Designing a minibinder against a Cryptosporidium Roadblock/LAMTOR2 domain

The surface covered by this binder is a largely hydrophobic stretch of beta strand, bordered by helices and loops, on a Roadblock/LAMTOR2 domain-containing protein from Cryptosporidium. The binder is a helical miniprotein of 65 residues that meets it with its second and third helices. Every structure and binding outcome here is computed, and nothing has been measured.

Target sequence: MINSKRLNELLNREICESDEIKAIILVNKEGGIFSLGVNKESIEISQINHISSVLVSSFNEYKSNNQTIKDLYLESSNGKFIIGHTHFKNLFLIVWFEYNATIGKVHIKFNNINNALSG

Starting binder sequence: SVEEMAELLEQLERALAEGAPVSEYNEIMIKLMVLLMRTKDDSEEVEDIFDRAFQVAMQYFEQNN

Computed backbone of the complex, before any changes:
Amino acid sequence: MINSKRLNELLNREICESDEIKAIILVNKEGGIFSLGVNKESIEISQINHISSVLVSSFNEYKSNNQTIKDLYLESSNGKFIIGHTHFKNLFLIVWFEYNATIGKVHIKFNNINNALSG
Amino acid sequence: SVEEMAELLEQLERALAEGAPVSEYNEIMIKLMVLLMRTKDDSEEVEDIFDRAFQVAMQYFEQNN
């Protein structure tokens, strides 16, 4: 079970200590925001909502077609994004990385954050 | 400000009670979380607001399962 204090500590730690992470977003299959960590004042609320909606919809679409997708990676001019299942039912992790983050490192960091959610 | 955080938390709690659509819930939750994360203050009041938002999220997701 996710613990409120541990989640707050994880979000603050990762956002403050990583130069490569812009946002950490926890969402359900409908795109509802469970929790959010952001580092930059320049990140707009509409960007968070748009990213969450697009990634959740895309992830669910591919999952329906292929049956077994572990995570989805998306690269745009605004950064590198990964969405995947957490260990909790109906809860997905989205991490928004800086564009200059390398893909190997983003996958490692995504997995580390996701594992930390479980405790 | 803490007053703005508290107002958003009340709006979030009302959205839960009224079964608001996801888009309305998200707008409130994102605004609240942006303010919480922008605050560098570890005060007990800010921590309590985070915990209450967490509890709303837990209940909201249970209602939509």

On the binder's second helix, Tyr25 and Asn26 hydrogen bond to the target backbone, Ile30 lies among target Ile33, Leu36, Ile45 and Ile48, and Met37 reaches the target's first helix. On the third helix, Phe50 meets target Leu7 and Leu11, while Phe54, Ala57, Met58 and Phe61 surround target Phe34. Each trial modifies the parent, the best design so far, and is judged against it. Substitutions carry forward only when the variant becomes the parent.

Trial 1, V34F+R38K, leaves predicted affinity about the same. The new ring on the second helix extends beyond target Val38 to Leu36, Ile43, Glu44 and Ile48, while the lysine gives up the arginine's contact with target Glu41. The effects may cancel, or both may be small. The parent stays.

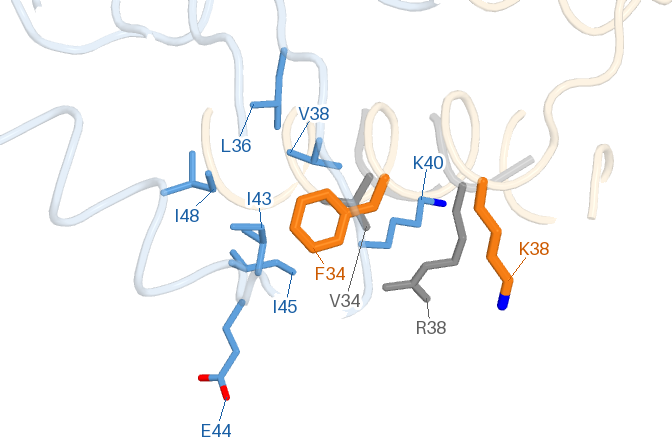
V34F+R38K near target Leu36, Val38, Ile43 and Ile48, with old side chains gray, new ones orange and target residues blue. The close-ups each come from a single predicted structure, whose polar contacts are dashed; the text goes by what most predictions agree on, which may be fewer bonds.

Trial 2, F50S+D51T, is predicted to bind much more weakly. Binder Phe50 covers target Leu7, Asn8 and Leu11, whereas serine only grazes Asn8, and threonine loses the hydrogen bond from binder Asp51 to target Ser4. Binder Met37 and Phe54 also lose contacts, suggesting a general loosening from the target's first helix.

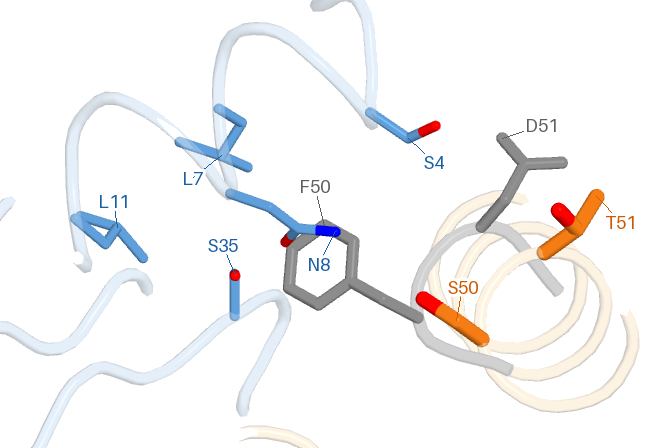
F50S+D51T beside target Ser4, Leu7, Asn8 and Leu11.

Trial 3, E47A+A57D, gives a far poorer predicted binder, with no reliable placement on the target. Binder Glu47 hardly reaches target Asn8, but Ala57 sits against target Phe34. Pressing a carboxylate against that ring is a plausible cause, since burying charge is costly, though neither substitution is tested alone.

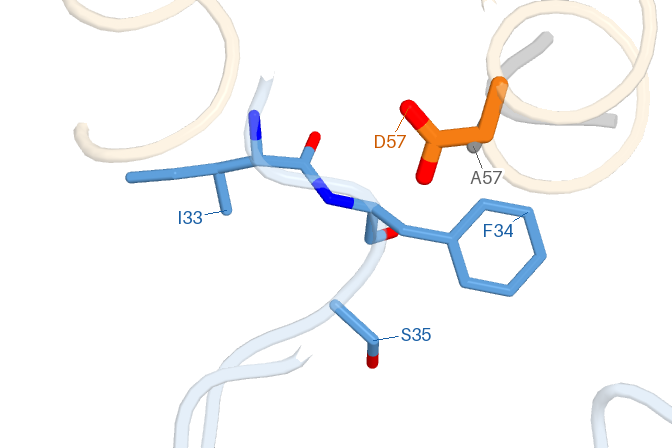
A57D beside target Ile33, Phe34 and Ser35.

In trial 4, K31Y+F50Y+N64Q, predicted affinity is lower. Binder Tyr31 keeps the contact with target Ile45, and Gln64 meets target Glu30 more fully than asparagine does. Binder Tyr50 trades target Leu7 and Leu11 for Ser4, perhaps because its hydroxyl is poorly suited to the leucines.

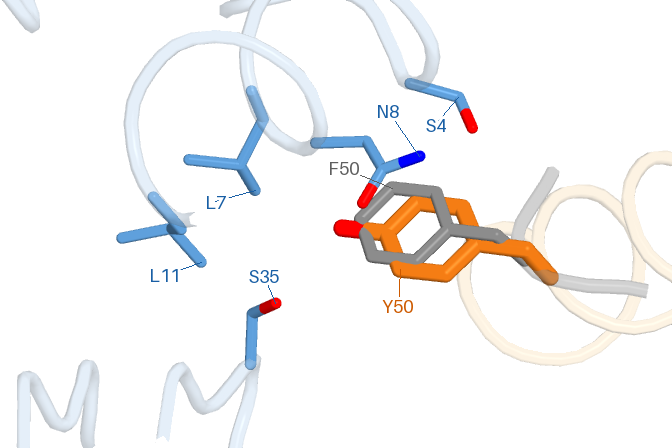
F50Y near target Ser4, Leu7, Asn8 and Leu11.

Trial 5, E7S+M29K+M37Q, is expected to reduce affinity. Binder position 7 lies outside the interface. Binder Lys29 and Gln37 gain hydrogen bonds to the backbone of target Phe34 and Val38, respectively. However, position 37 leaves target Leu11, Asn12 and Ile15, binder Phe50 leaves the target leucines, and Tyr25 loses its hydrogen bond. The losses seem to outweigh the gains, but no single substitution can be blamed.

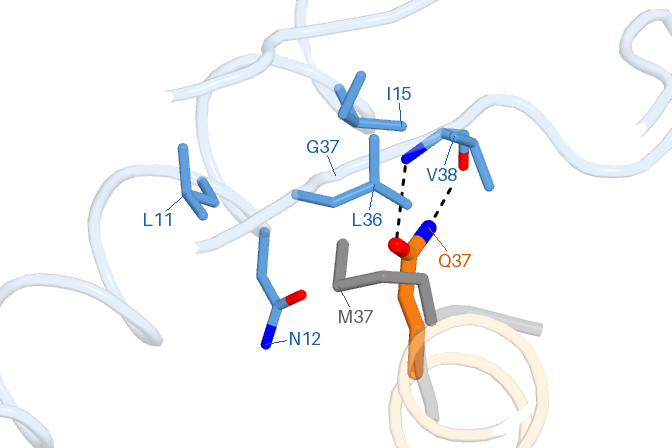
M37Q among target Leu11, Asn12, Ile15, Gly37 and Val38.

Trial 6, M37V+D51I+M58D, is predicted to impair binding severely. The short valine only skims the area that binder Met37 fills, and isoleucine cannot hydrogen bond to target Ser4. Binder Asp58 retains just a trace of methionine's contact with target Phe34 and none with Met1. All three changes may contribute.

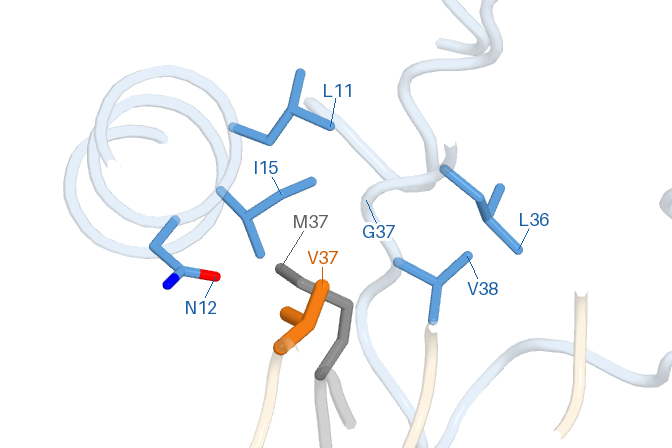
M37V near target Leu11, Asn12, Ile15 and Val38.

With V22K+A57K+F61R, trial 7 has much lower predicted affinity, and no dependable complex emerges. In the parent, binder Val22 is peripheral, but Ala57 and Phe61 both touch target Phe34, and Phe61 also reaches target Val27 and Leu91. Long, charged side chains probably fit this nonpolar patch badly.

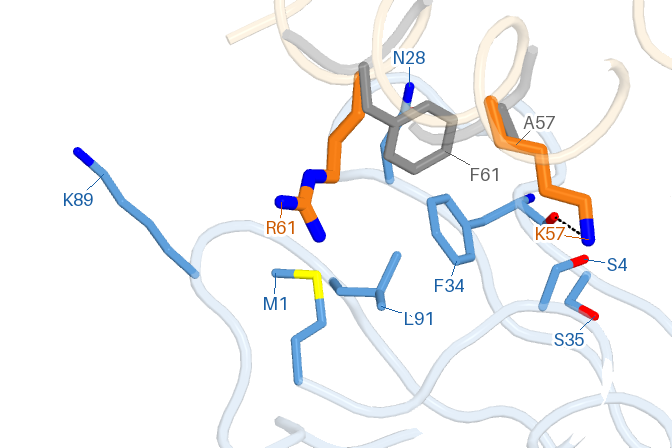
A57K+F61R near target Asn28, Phe34 and Leu91.

Trial 8, Y25E+E47P, is a poorer predicted binder. Glutamate loses the hydrogen bond from binder Tyr25 to the backbone of target Ile33. Binder position 47 still only brushes target Asn8, so any cost of proline may come from its effect on the third helix's backbone.

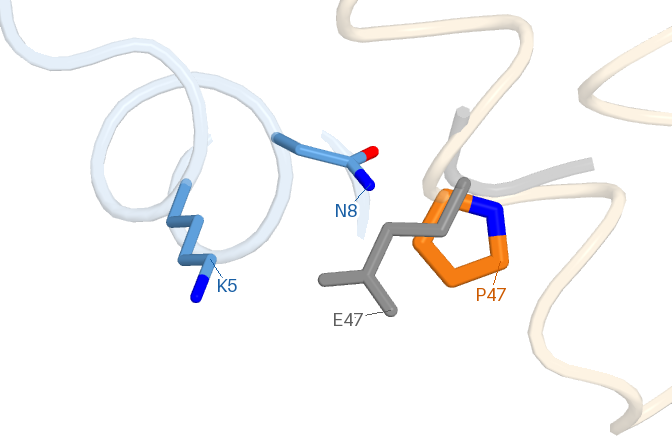
E47P beside target Lys5 and Asn8.

Trial 9, Y25F+N26A+F61H, is expected to reduce affinity greatly. The first two substitutions remove the hydroxyl and amide that hydrogen bond to the target backbone at Gly31 and Ile33 and to target Asn49. Binder His61 stays against target Phe34 and bonds to the backbone of target Lys89, but this apparently cannot offset the losses, which extend to contacts of binder Met37 and Phe50.

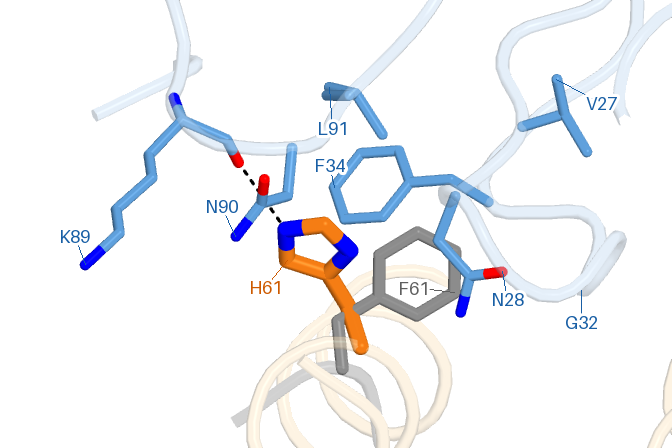
F61H among target Asn28, Phe34, Lys89, Asn90 and Leu91.

Trial 10, I30L+K31E+F50W, is predicted to bind far more weakly. Binder Leu30 misses target Leu36, Glu31 nearly lets go of target Ile45, and Trp50 keeps only target Asn8. Binder Met37 also shifts from the target's first helix toward the strand. The bulky indole may hold that helix away, although the other substitutions could share the cost.

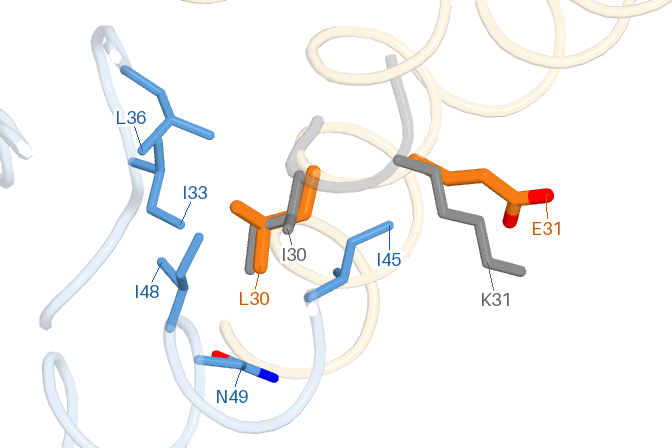
I30L+K31E near target Ile33, Leu36, Ile45, Ile48 and Asn49.

In trial 11, N26F+M29I+R38P, predicted affinity is far lower, and the binder's position becomes uncertain. Phenylalanine cannot supply the hydrogen bonds of binder Asn26, isoleucine changes the shape facing target Ile33, and proline replaces the arginine that meets target Glu41. Lost polar anchoring and a disturbed second helix are both plausible explanations.

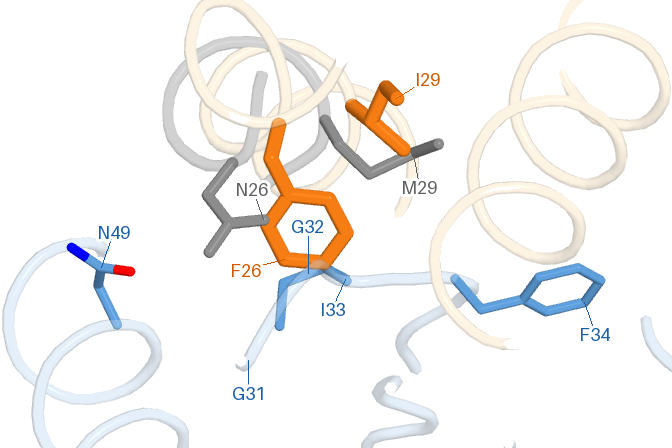
N26F+M29I, overlaid on the parent's pose, near target Gly31, Ile33 and Asn49.

Trial 12, F61L+N64Q, is predicted to improve binding and becomes the parent. Near the end of the third helix, binder Leu61 keeps target Gly32 and Phe34 but covers less surface than phenylalanine, while Gln64 lightly touches target Asn28 and Glu30. These contacts do not explain the gain. One possibility is that the smaller leucine lets the helix settle more comfortably.

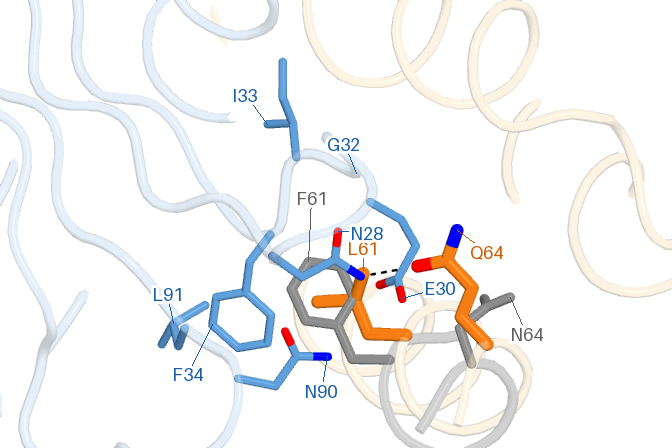
F61L+N64Q near target Asn28, Glu30, Gly32 and Phe34.

Trial 13, V22T+M37Q+F50R, is expected to enhance affinity, and all three substitutions join the parent. Binder Thr22 remains marginal, like valine. Binder Gln37 leaves the target's first helix and hydrogen bonds to the backbone of target Val38, while Arg50 exchanges the target leucines for a hydrogen bond to Asn8. Farther away, binder Tyr25 loses its hydrogen bond and Tyr60 gains one to target Glu30. M37Q also appears in trial 5, with the opposite overall outcome, so its company may matter. Arginine could suit an arrangement in which phenylalanine no longer reaches the leucines.

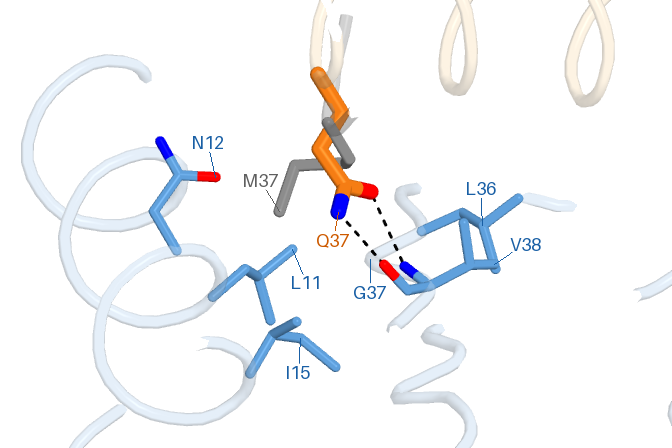
M37Q beside target Leu11, Ile15, Gly37 and Val38.

Trial 14, M33T+R50T, yields a much poorer predicted binder. Binder Thr33 still touches target Leu36, but Thr50 loses the hydrogen bond to target Asn8, and Gln37 no longer rests against target Gly37 and Val38. Threonine may be too short for these positions, and it also favors a helix less than the residues it replaces.

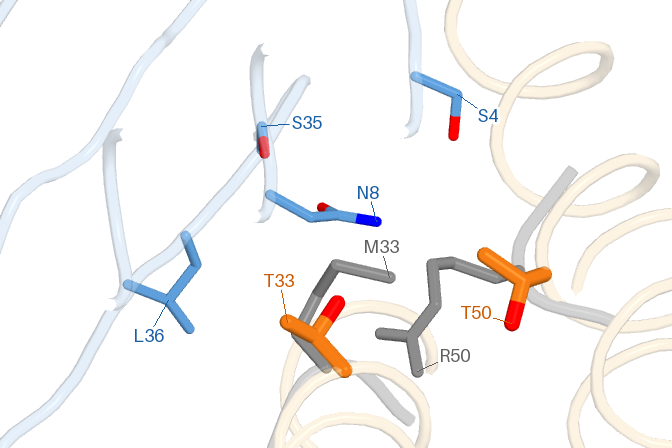
M33T+R50T near target Ser4, Asn8, Ser35 and Leu36.

For trial 15, Y60R+Q64N, predicted affinity is lower. In the parent, binder Tyr60 lies along target Asn28 and Gly32 and bonds to Glu30, whereas arginine only grazes them. Binder Gln64 by now hydrogen bonds to target Asn28, to the Lys29 backbone and, through its own backbone, to target Asn90. The shorter asparagine engages only target Glu30. Both changes probably loosen the hold on this loop.

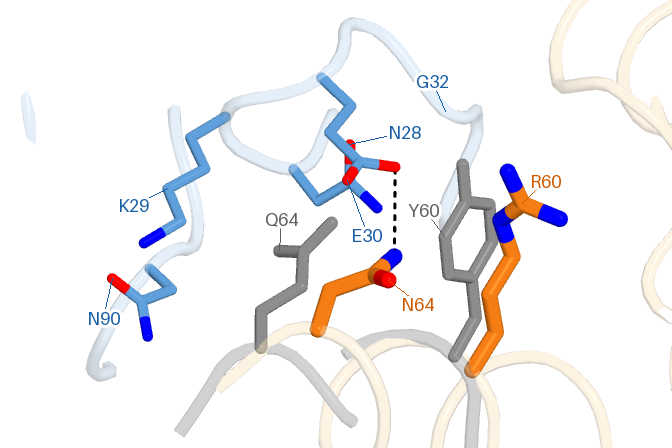
Y60R+Q64N near target Asn28, Lys29, Glu30 and Asn90.

Trial 16, M33Q+Q37F+Y60F, is predicted to impair binding. Binder Gln33 keeps contact with target Leu36 but brings a polar group to it. Binder Phe37 recovers target Leu11, Asn12 and Ile15 at the price of the bond to Val38, and Phe60 lacks the hydroxyl that bonds to target Glu30. Added hydrophobic contact does not appear to repay these changes.

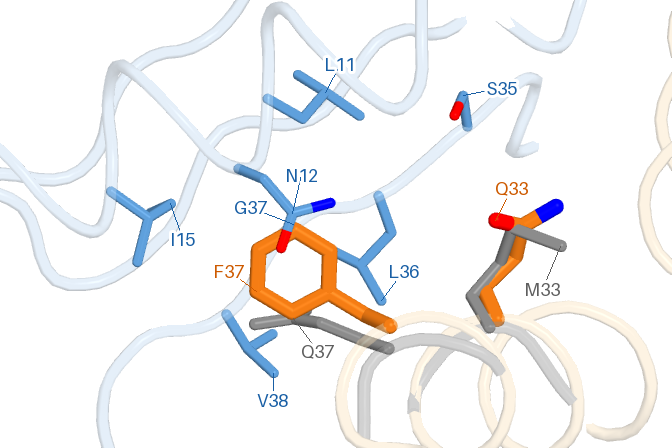
M33Q+Q37F among target Leu11, Ile15, Leu36 and Val38.

Trial 17, V34W+F54Q+Q64Y, is expected to reduce affinity sharply. Binder Trp34 gains contact with target Val38 and Ile43. Binder Gln54 bonds to the backbone of target Ile2 but loses the phenyl ring's contacts with target Asn3 and Leu7, and Tyr64 gives up the bonds to target Asn28 and Asn90. The two third-helix substitutions are the likelier causes.

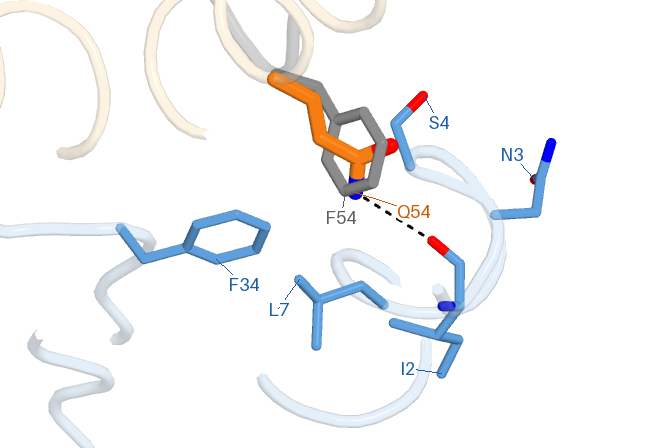
F54Q among target Ile2, Asn3, Ser4, Leu7 and Phe34.

Trial 18, E27M+L61F+Q63R, is predicted to bind much more weakly. Binder Met27 extends from target Ile45 to Ser46 and Asn49, and position 63 remains free of lasting contact. The restored Phe61 adds target Val27, but its neighbor Tyr60 loses target Asn28, Glu30 and Gly32. The larger ring may displace the tyrosine, which agrees with trial 12, although neither trial isolates position 61.

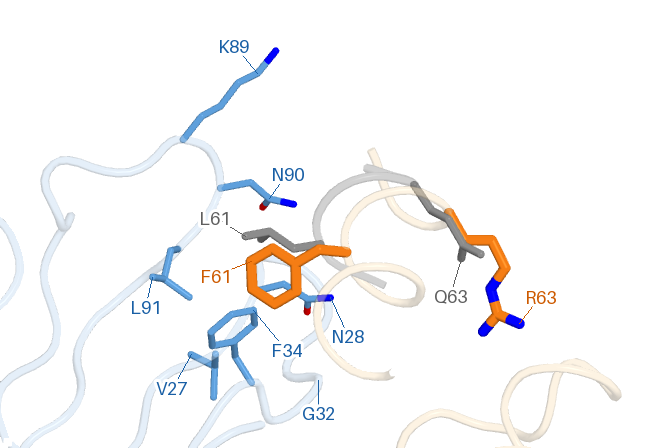
L61F+Q63R near target Val27, Asn28, Phe34 and Leu91.

The best design overall comes from trial 13 and carries V22T+M37Q+F50R+F61L+N64Q. Its predicted affinity is far higher than that of the starting binder, and its interface is modelled with confidence.

Final binder sequence: SVEEMAELLEQLERALAEGAPTSEYNEIMIKLMVLLQRTKDDSEEVEDIRDRAFQVAMQYLEQQN

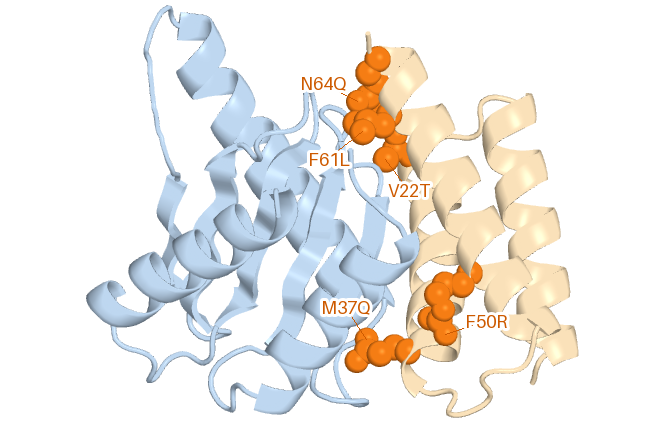
The whole final complex, with the target pale blue, the binder pale orange and side chains that differ from the start as orange spheres.

For this target, the predictions favor a hydrophobic center bordered by hydrogen bonds, with each position's role inferred from combined substitutions. In the center, they favor binder Met29, Ile30 and Met33 over target Ile33 and Leu36. Around target Phe34, they favor an aromatic Phe54, a small Ala57, a nonpolar Met58, and leucine over phenylalanine at position 61.

At the borders, they favor polar side chains with enough reach: binder Asn26 for the target backbone at Gly31 and Ile33, Gln37 for the backbone of target Val38, Arg50 and Asp51 for target Asn8 and Ser4, and Tyr60 and Gln64 for the target segment from Asn28 to Glu30. They disfavor charge at binder positions 57, 58 and 61, short side chains or larger rings at 50, proline in the contacting helices, and extra hydrophobic contact bought at the expense of these hydrogen bonds.